# Side-chain swaps in a minibinder against a Streptomyces ASCH domain-containing protein

The target was an ASCH domain-containing protein from Streptomyces.

Target sequence: MPELAPAVRGLTVKQPWPWALLQPGGKNIENRTWPIPPALLGATVLLHAGQKVDRDALSDPRITALPDVPDLDDFVTGAIVAYGRLAECHEEKGGCCAPWGDPTVLDPIFHWQIADLRAIEPIPYTGSLSLWHPRPDLDLSFLSHTLPKEEDSRVDEHRH

Starting binder sequence: RKKMVRYLIARDKDGTEYEIELNDEEYKKLMKMSDDEEKKWGDKRTGGSVDYKESIEIDIEER

Modelled complex:
């Protein structure tokens, strides 16, 4: 029997946040008011930069402290810009994951960790809300350059 | 050539999605708004028949 392909989902994030996710020493937590569905932990995620820029974020101290922030007109928008893995999700407690993890104010906040983010040549693409399904005609061959499963390939690690 | 149509889309706590088709003038205005402003605009645009202010996610989409 042929092996089933790993789950692949798209996630749309407004600039500058996807740019910040890709900066060394930059954004390391995605903030959502909803959790990663448990069945999708470990799934591949396509990081999609939405059509709209979050203009308020351009004044966020965490963004302005990063070097070489693009001008408003220079952000990549409306495109898949990277891929990674939905590694971990937790509800915010006690100010955890500062500074990139947002605190809870009115609604619960979930902190998402997207591991192994790798930039790609941008692919113009229409996104959607939530964790959307890529259309079947999207060429995903760029995923085949991913290193072997790191967690599974380390059989002799001190933990299984 | 296929005509692209633009929507203000939102998702509520129950996972229900809502959409408003946008004309060019509306699109240009919304592109300059914050998420909170978009929610207020959507509530006003629908006369409150869709509870955009209570949405957990809002964005603009071309289809």
């Amino acid at each position: 029997m042929p092996e089933l392909a790993p789950a692949v989902r798209g996630l749309t994030v407004k600039q500058p946040w996807p740019w910040a996710l890709l900066q060394p020493g930059g954004k390391n937590i995605e903030n959502r008011t909803w959790p990663i569905p448990p069945a999708l932990l470990g799934a591949t995620v396509l990081l999609h930069a939405g059509q709209k820029v979050d203009r308020d974020a351009l004044s966020d101290p965490r963004i302005t402290a990063l070097p070489d922030v693009p001008d408003l007109d220079d952000f990549v928008t409306g495109a898949i810009v990277a891929y990674g893995r939905l590694a971990e999700c937790h509800e915010e407690k006690g100010g955890c994951c500062a500074p990139w993890g947002d605190p809870t104010v009115l609604d619960p906040i979930f902190h998402w960790q997207i591991a192994d983010l790798r930039a790609i040549e941008p692919i113009p693409y229409t996104g959607s809300l939530s964790l959307w399904h890529p259309r079947p005609d999207l060429d995903l061959s760029f995923l085949s350059h991913t290193l072997p499963k790191e967690e599974d390939s380390r059989v002799d690690e001190h933990r299984h | 050539r296929k005509k692209m149509v633009r929507y203000l889309i939102a998702r509520d706590k129950d996972g229900t999605e809502y959409e408003i088709e946008l004309n060019d003038e509306e699109y240009k205005k919304l592109m300059k708004m914050s998420d909170d402003e978009e929610k207020k605009w959507g509530d006003k645009r629908t006369g409150g028949s869709v509870d955009y202010k209570e949405s957990i996610e809002i964005d603009i989409e071309e289809r």

All structures and binding effects described here came from computational prediction, and none was measured.

## Step 1: E38→D

Binder residue E38, in the second helix, was shortened to aspartate. It had no assignable target contacts, because the starting design could not be docked with confidence. Predicted binding was weaker, and the starting design remained the current lead. The variant had no reliable placement either, so no contact explained the decline.

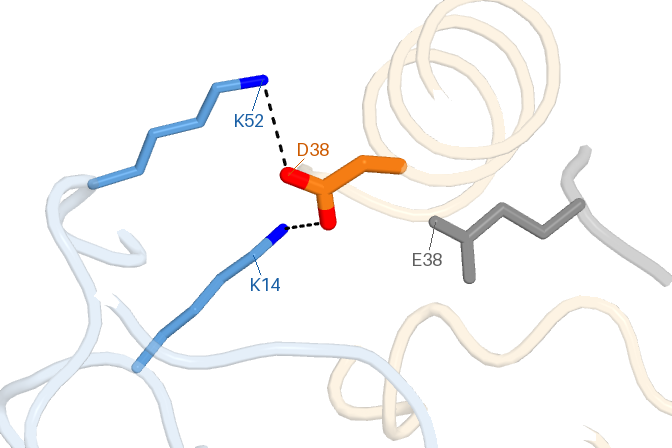
E38→D near target K14 and K52, with the old binder laid onto the new pose; in all close-ups the old side chain is gray, the new one orange and target residues blue. Here and below, any dashes link polar atoms that lie close in one sampled model; the text goes by what most predictions agree on, which may be fewer bonds.

## Step 2: K32→Y and E57→D

Binder K32, in the first helix, became tyrosine, and E57, in the third strand, became aspartate. Neither had a known partner on the target. The pair weakened predicted binding and was dropped. With the complex still uncertain, the loss of a positive charge could not be separated from the shortening of an acid.

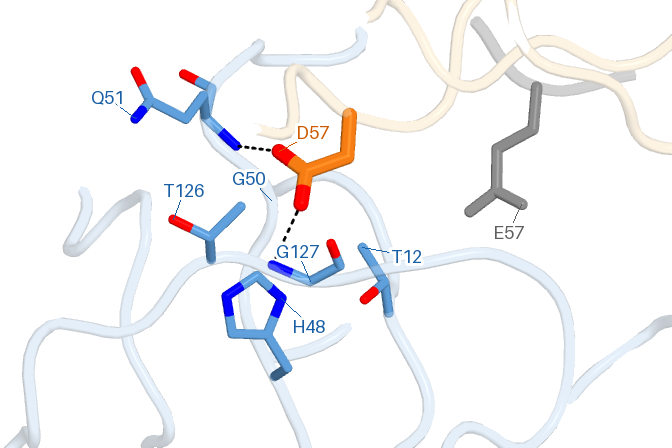
E57→D with target T12, H48, G50, Q51, T126 and G127, the old binder laid onto the new pose.

## Step 3: M33→Q, E38→W and E61→Q

These swaps changed binder M33 in the loop between the helices, E38 in the second helix and E61 in the third strand, all without established contacts. Predicted binding was weaker than for the current lead. Removing two negative charges and adding a large aromatic ring produced no dependable interface, and the swaps were discarded.

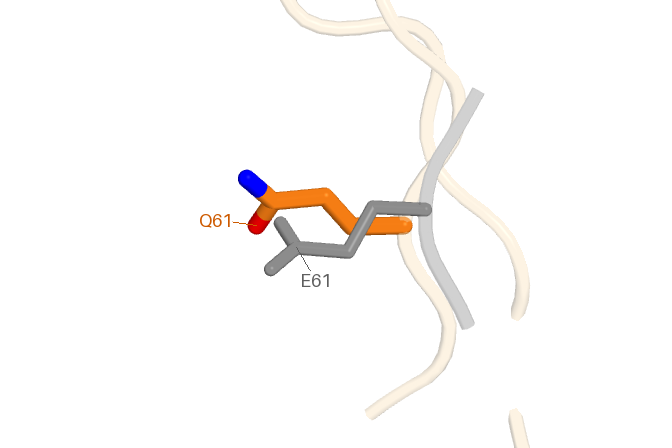
E61→Q, with the old binder laid onto the new pose and no target residue close enough to draw.

## Step 4: E57→Y

Binder E57, whose partners were still undefined, was replaced by tyrosine alone. The result was weaker predicted binding, and glutamate stayed. The ring evidently made a poorer fit than the flexible acid, although the uncertain docking gave no structural reason.

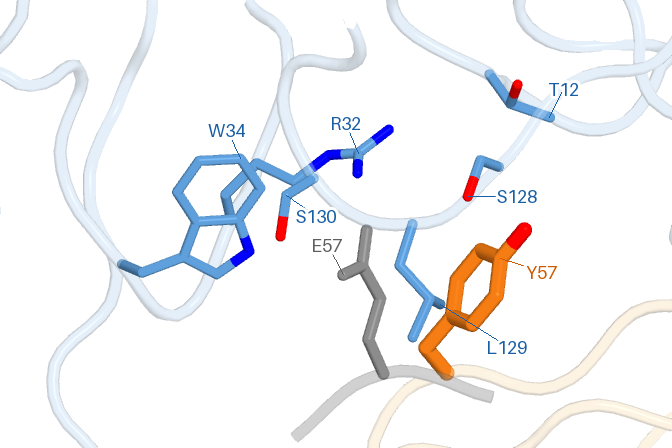
E57→Y with target T12, R32, W34, S128, L129 and S130.

## Step 5: E38→D and I56→L

Aspartate at binder position 38 was combined with leucine in place of I56, in the third strand. Neither original residue had a reliable contact. Predicted binding again came out weaker, with no settled placement, and the current lead was unchanged. E38→D had been unfavorable by itself, and leucine did not rescue it.

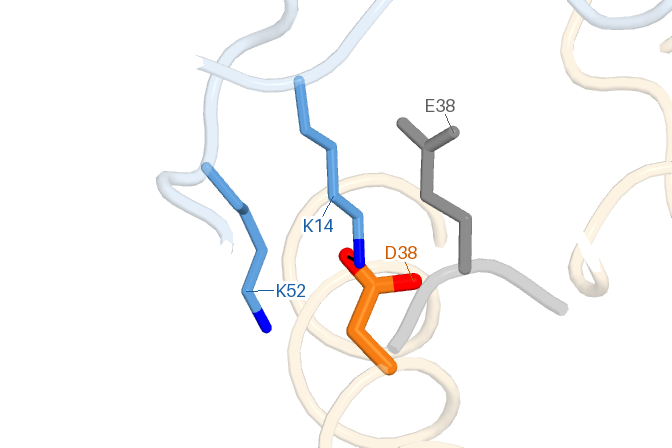
E38→D with target K14 and K52, the old binder laid onto the new pose.

## Step 6: I9→E and E38→K

Binder I9, in the first strand, acquired a negative charge, while the charge of E38 was reversed. What either had touched was unknown. The variant was predicted to bind more weakly and was set aside. Glutamate generally supports a strand less well than isoleucine does, but no trustworthy complex was available to test that explanation.

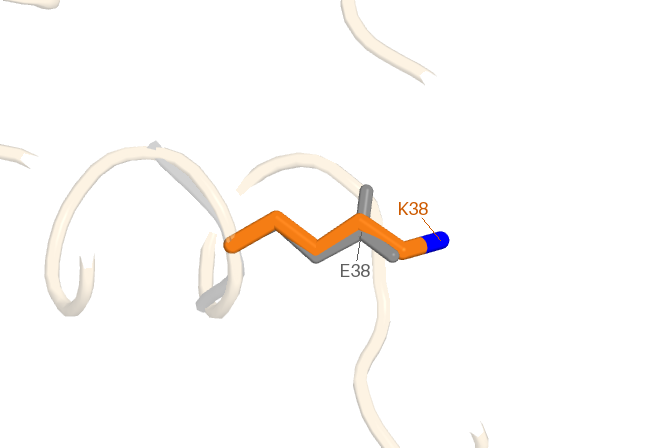
E38→K, with the old binder laid onto the new pose and no target residue within drawing range.

## Step 7: S34→Y and E57→H

Binder S34, in the loop between the helices, became tyrosine, and E57 became histidine. Neither had defined contacts. Predicted binding weakened, leaving the starting design in front. The docking remained unresolved, though every variant that had altered E57 had now fared worse.

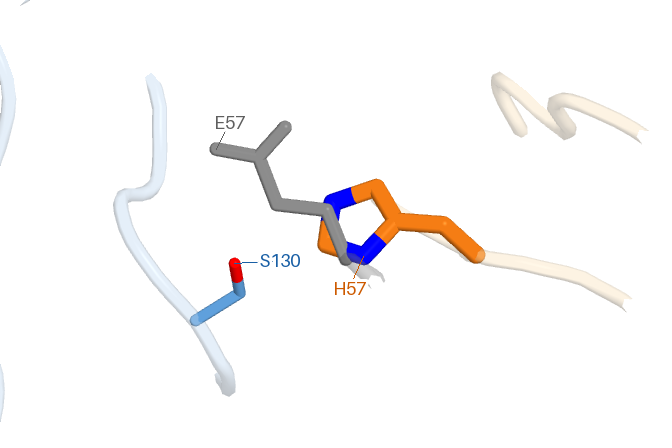
E57→H with target S130, the old binder laid onto the new pose.

## Step 8: R11→K and I60→V

Two conservative swaps trimmed binder R11, in the first strand, and I60, in the third, neither of which had an identifiable partner. Predicted binding was stronger, and this variant became the current lead.

The binder now had a confident position on the target. K11 formed a hydrogen bond to target S130, and V60 grazed target Q51. The smaller side chains may have let the strands settle against this surface, but neither swap was tested alone.

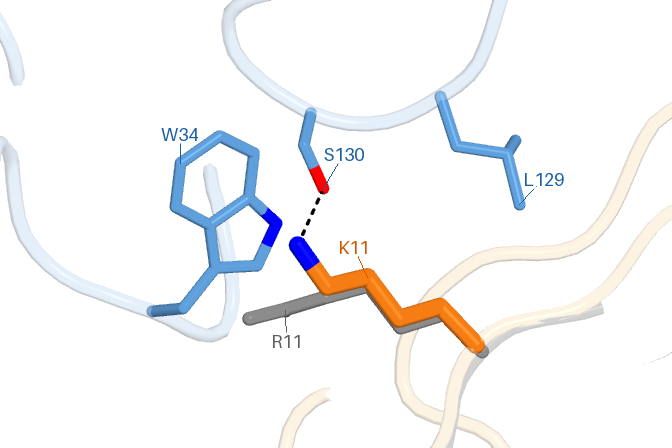
R11→K with target W34, L129 and S130.

## Step 9: M33→F

Binder loop residue M33, whose backbone hydrogen-bonded to target K52, was changed to phenylalanine. Predicted binding became much weaker, the docking lost its definition, and methionine was retained. Phenylalanine offers the same backbone groups, so the effect was probably indirect. A rigid ring may have disturbed the loop shape that presented those groups to K52.

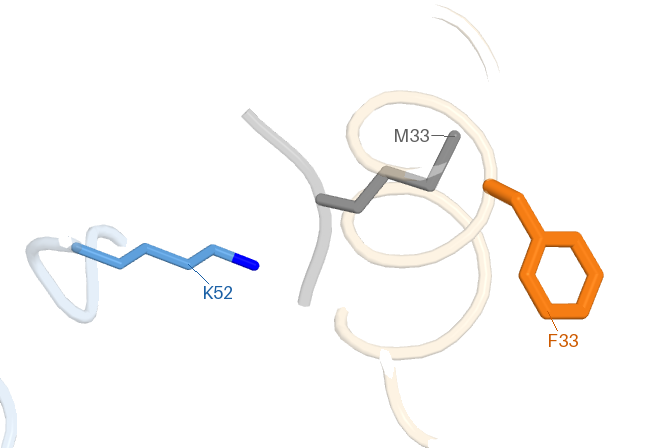
M33→F with target K52, the variant laid onto the earlier design's pose.

## Step 10: A10→T and E57→D

Binder A10, in the first strand, had only brushed target L129. Binder E57 had formed a salt bridge with target R32, packed against W34, L129 and S130, and hydrogen-bonded to S130, including its backbone. Changing them to threonine and aspartate made predicted binding much weaker, and the pair was rejected.

The variant could not be placed reliably. Aspartate keeps the charge but is one methylene shorter, so it may have been unable to reach R32 and S130 together. The added bulk of threonine could also have contributed.

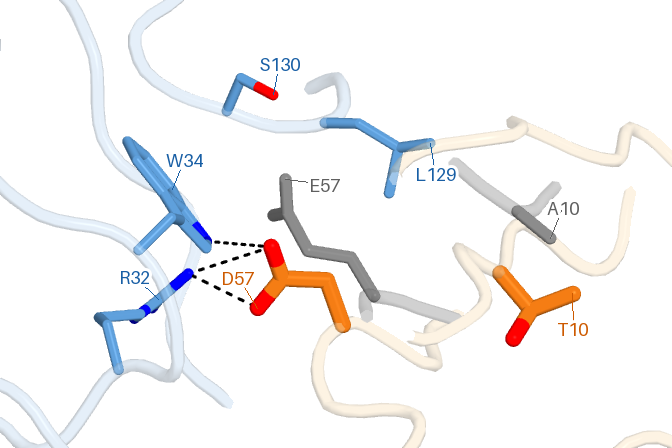
E57→D and A10→T with target R32, W34, L129 and S130.

## Step 11: E62→Q

Binder E62, near the end of the third strand, had made a backbone hydrogen bond to target T126. Its conversion to glutamine gave much weaker predicted binding and an uncertain complex, so the current lead stood. The contacts did not explain this, since glutamine preserves the backbone and nearly the same shape. A longer-range role for the negative charge was one possibility.

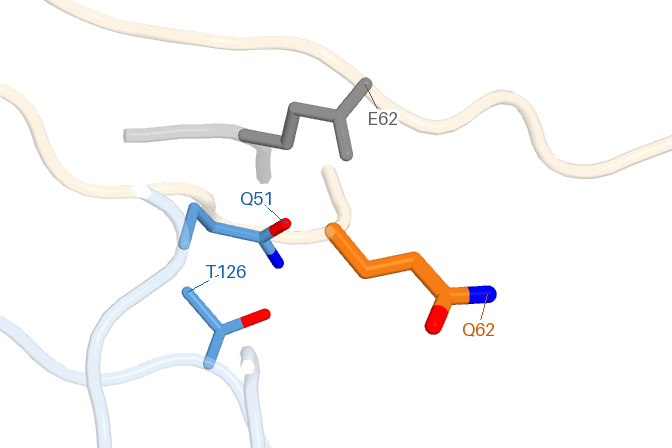
E62→Q with target Q51 and T126, the variant laid onto the earlier design's pose.

## Step 12: E61→I

Binder E61, in the third strand, had rested against target T126 and hydrogen-bonded to the backbone of S128. With isoleucine in its place, predicted binding was much stronger, and the variant took over as the current lead.

I61 kept the packing against T126 but lost the hydrogen bond, so the gain did not come from added contacts. Isoleucine is β-branched and favors an extended backbone, which may have steadied the strand carrying much of the interface. It may also have avoided the cost of stripping water from a carboxylate.

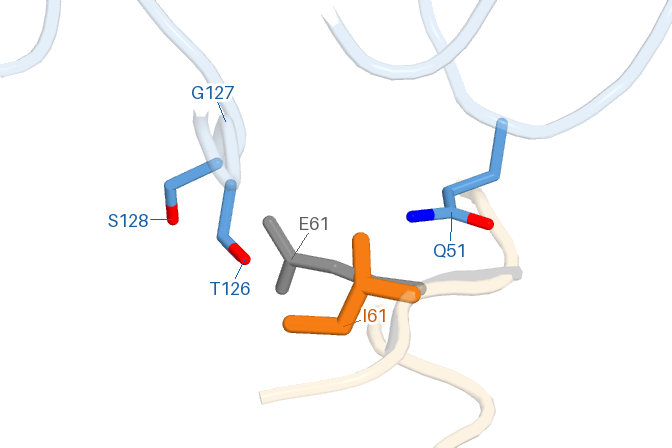
E61→I with target Q51, T126, G127 and S128.

## Step 13: L30→M, E38→I and D59→E

Binder L30, in the first helix, had made a backbone hydrogen bond to target K52, and binder E38 had both packed and formed a salt bridge with that lysine. Binder D59, in the third strand, had done likewise with target K14. Swapping all three weakened predicted binding, and none was carried forward.

M30 made only marginal contact with K52, and I38 packed against it without a salt bridge. E59 kept the bridge to K14 but packed on target T12 and L129 instead. Elsewhere, binder E17 gained contact with target L129, and binder E62 with target Q51. These additions may not have offset the looser hold on K52 or the shift at position 59, but no single swap could be blamed.

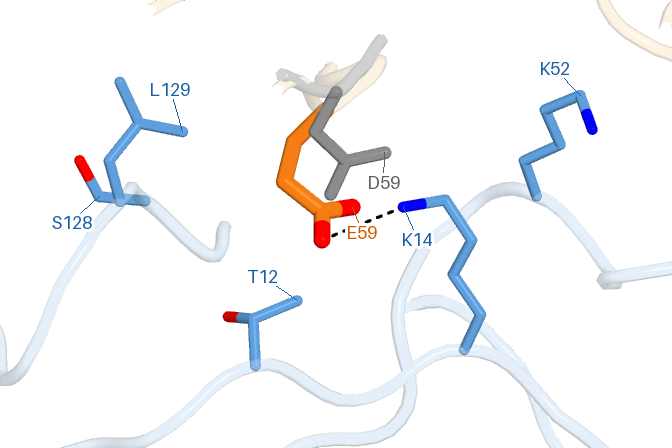
D59→E with target T12, K14, K52, S128 and L129.

## Step 14: K2→L and E17→Q

Binder K2, in the N-terminal loop, and E17, in the second strand, had no persistent target contacts. Replacing them with leucine and glutamine strengthened predicted binding, and both entered the current lead.

Q17 packed against target L129, while L2 still had no lasting partner. A neutral amide plausibly suited that hydrophobic neighbor better than an acid, although an indirect effect of L2 could not be excluded.

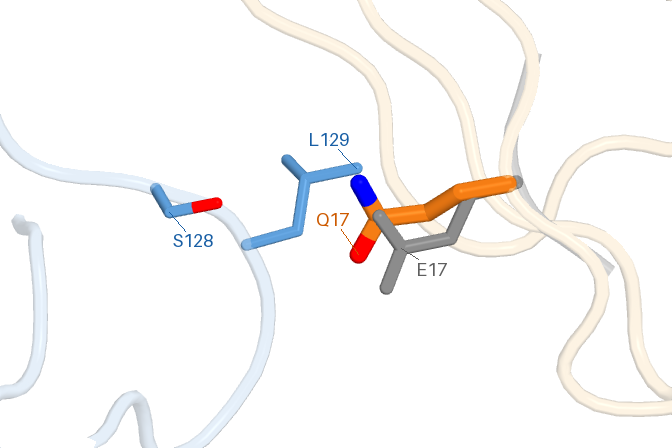
E17→Q with target S128 and L129.

## Step 15: M33→E and D59→A

Binder M33 had bonded through its backbone to target K52, and binder D59 had formed a salt bridge with target K14. They became glutamate and alanine. Much weaker predicted binding followed, and the current lead was kept.

No credible docking remained. Alanine cannot pair with the charge of K14, a likely cost, but M33 had already proved sensitive to replacement, so either swap could have been responsible.

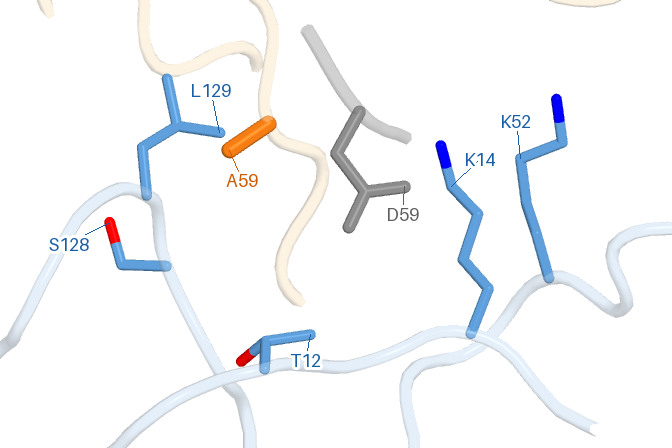
D59→A with target T12, K14, K52, S128 and L129, the variant laid onto the earlier design's pose.

## Step 16: Q17→L and M31→Y

Binder Q17, which lay against target L129, became leucine. Binder M31, which packed from the first helix onto target Q51 and K52, became tyrosine. The combination was predicted to bind much more weakly and was not retained.

The binder's placement again became uncertain. Tyrosine may have been too bulky and rigid for a surface that flexible methionine could follow, though the branched leucine at position 17 might also have fitted poorly.

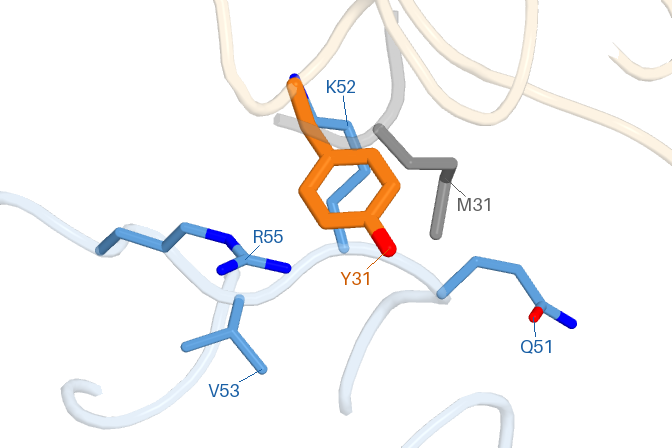
M31→Y with target Q51, K52, V53 and R55, the variant laid onto the earlier design's pose.

## Step 17: K11→M, E38→L and S49→K

Binder K11 had hydrogen-bonded to target S130, binder E38 had packed and formed a salt bridge with target K52, and binder loop residue S49 had no regular contact. With methionine, leucine and lysine at these positions, predicted binding was stronger, and the variant became the current lead.

M11 packed on S130 and L38 on K52, while K49 made no steady contact. Binder I56 gained packing against target W34, and binder E57 gained a hydrogen bond to it. E57 also lost its L129 packing and its hydrogen bond to the S130 side chain, and binder L30 lost its backbone bond to K52. Nonpolar packing and closer engagement of W34 may have outweighed these losses, though credit could not be divided among the swaps. The salt bridge at position 38 was evidently dispensable in this setting.

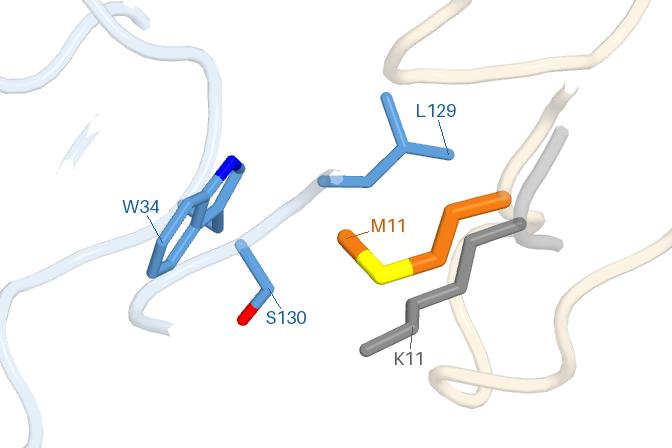
K11→M with target W34, L129 and S130.

## The resulting design

The design from step 17 was the best overall, with a confidently modelled interface and much stronger predicted binding than the start. It differed from the starting binder by K2→L, R11→M, E17→Q, E38→L, S49→K, I60→V and E61→I.

Final binder sequence: RLKMVRYLIAMDKDGTQYEIELNDEEYKKLMKMSDDELKKWGDKRTGGKVDYKESIEIDVIER

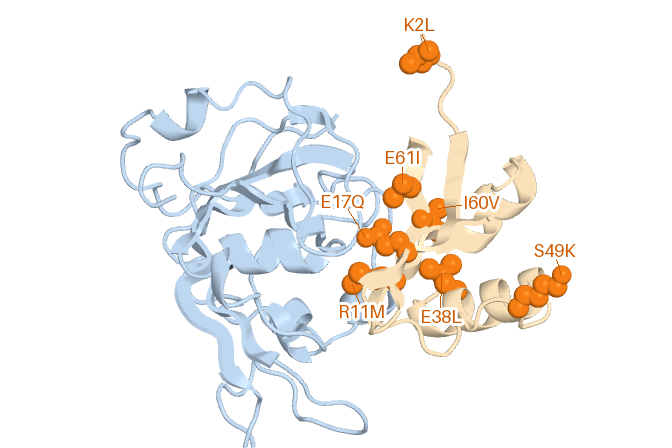
The whole final complex, with the target pale blue, the binder pale orange and side chains that differ from the start shown as orange spheres.

## What the predictions favored at this target

The binder's third strand carried much of the interface. The predictions favored glutamate at 57, which paired with target R32 and hydrogen-bonded to W34 and the S130 backbone, and aspartate at 59, which joined binder D35 in pairing with target K14. Binder I56 packed on target W34, while the backbones of I58 and E62 bonded to target K14 and T126, respectively. Isoleucine at 61 gave the clearest single-swap gain, perhaps by supporting the strand, since it had no steady target contact in the final complex.

Around those charge pairs, the predictions mostly favored uncharged side chains of moderate size. Binder I9, M11 and Q17 covered the target loop from S128 to S130. Binder M31, L38 and V60 packed around target K52, which also bonded to the M33 backbone, and binder K32 lay against target R55. Most of these residues were never tested singly.

The clearest swaps to avoid were M33→F and E62→Q, each of which alone made predicted binding much weaker. Every variant that replaced E57 or D59, or put an aromatic ring at positions 31 to 34 or 38, also fared worse, usually alongside other swaps. Overall, the predictions favored keeping the acids that faced R32 and K14 and surrounding them with close nonpolar packing, even at the expense of some polar contacts.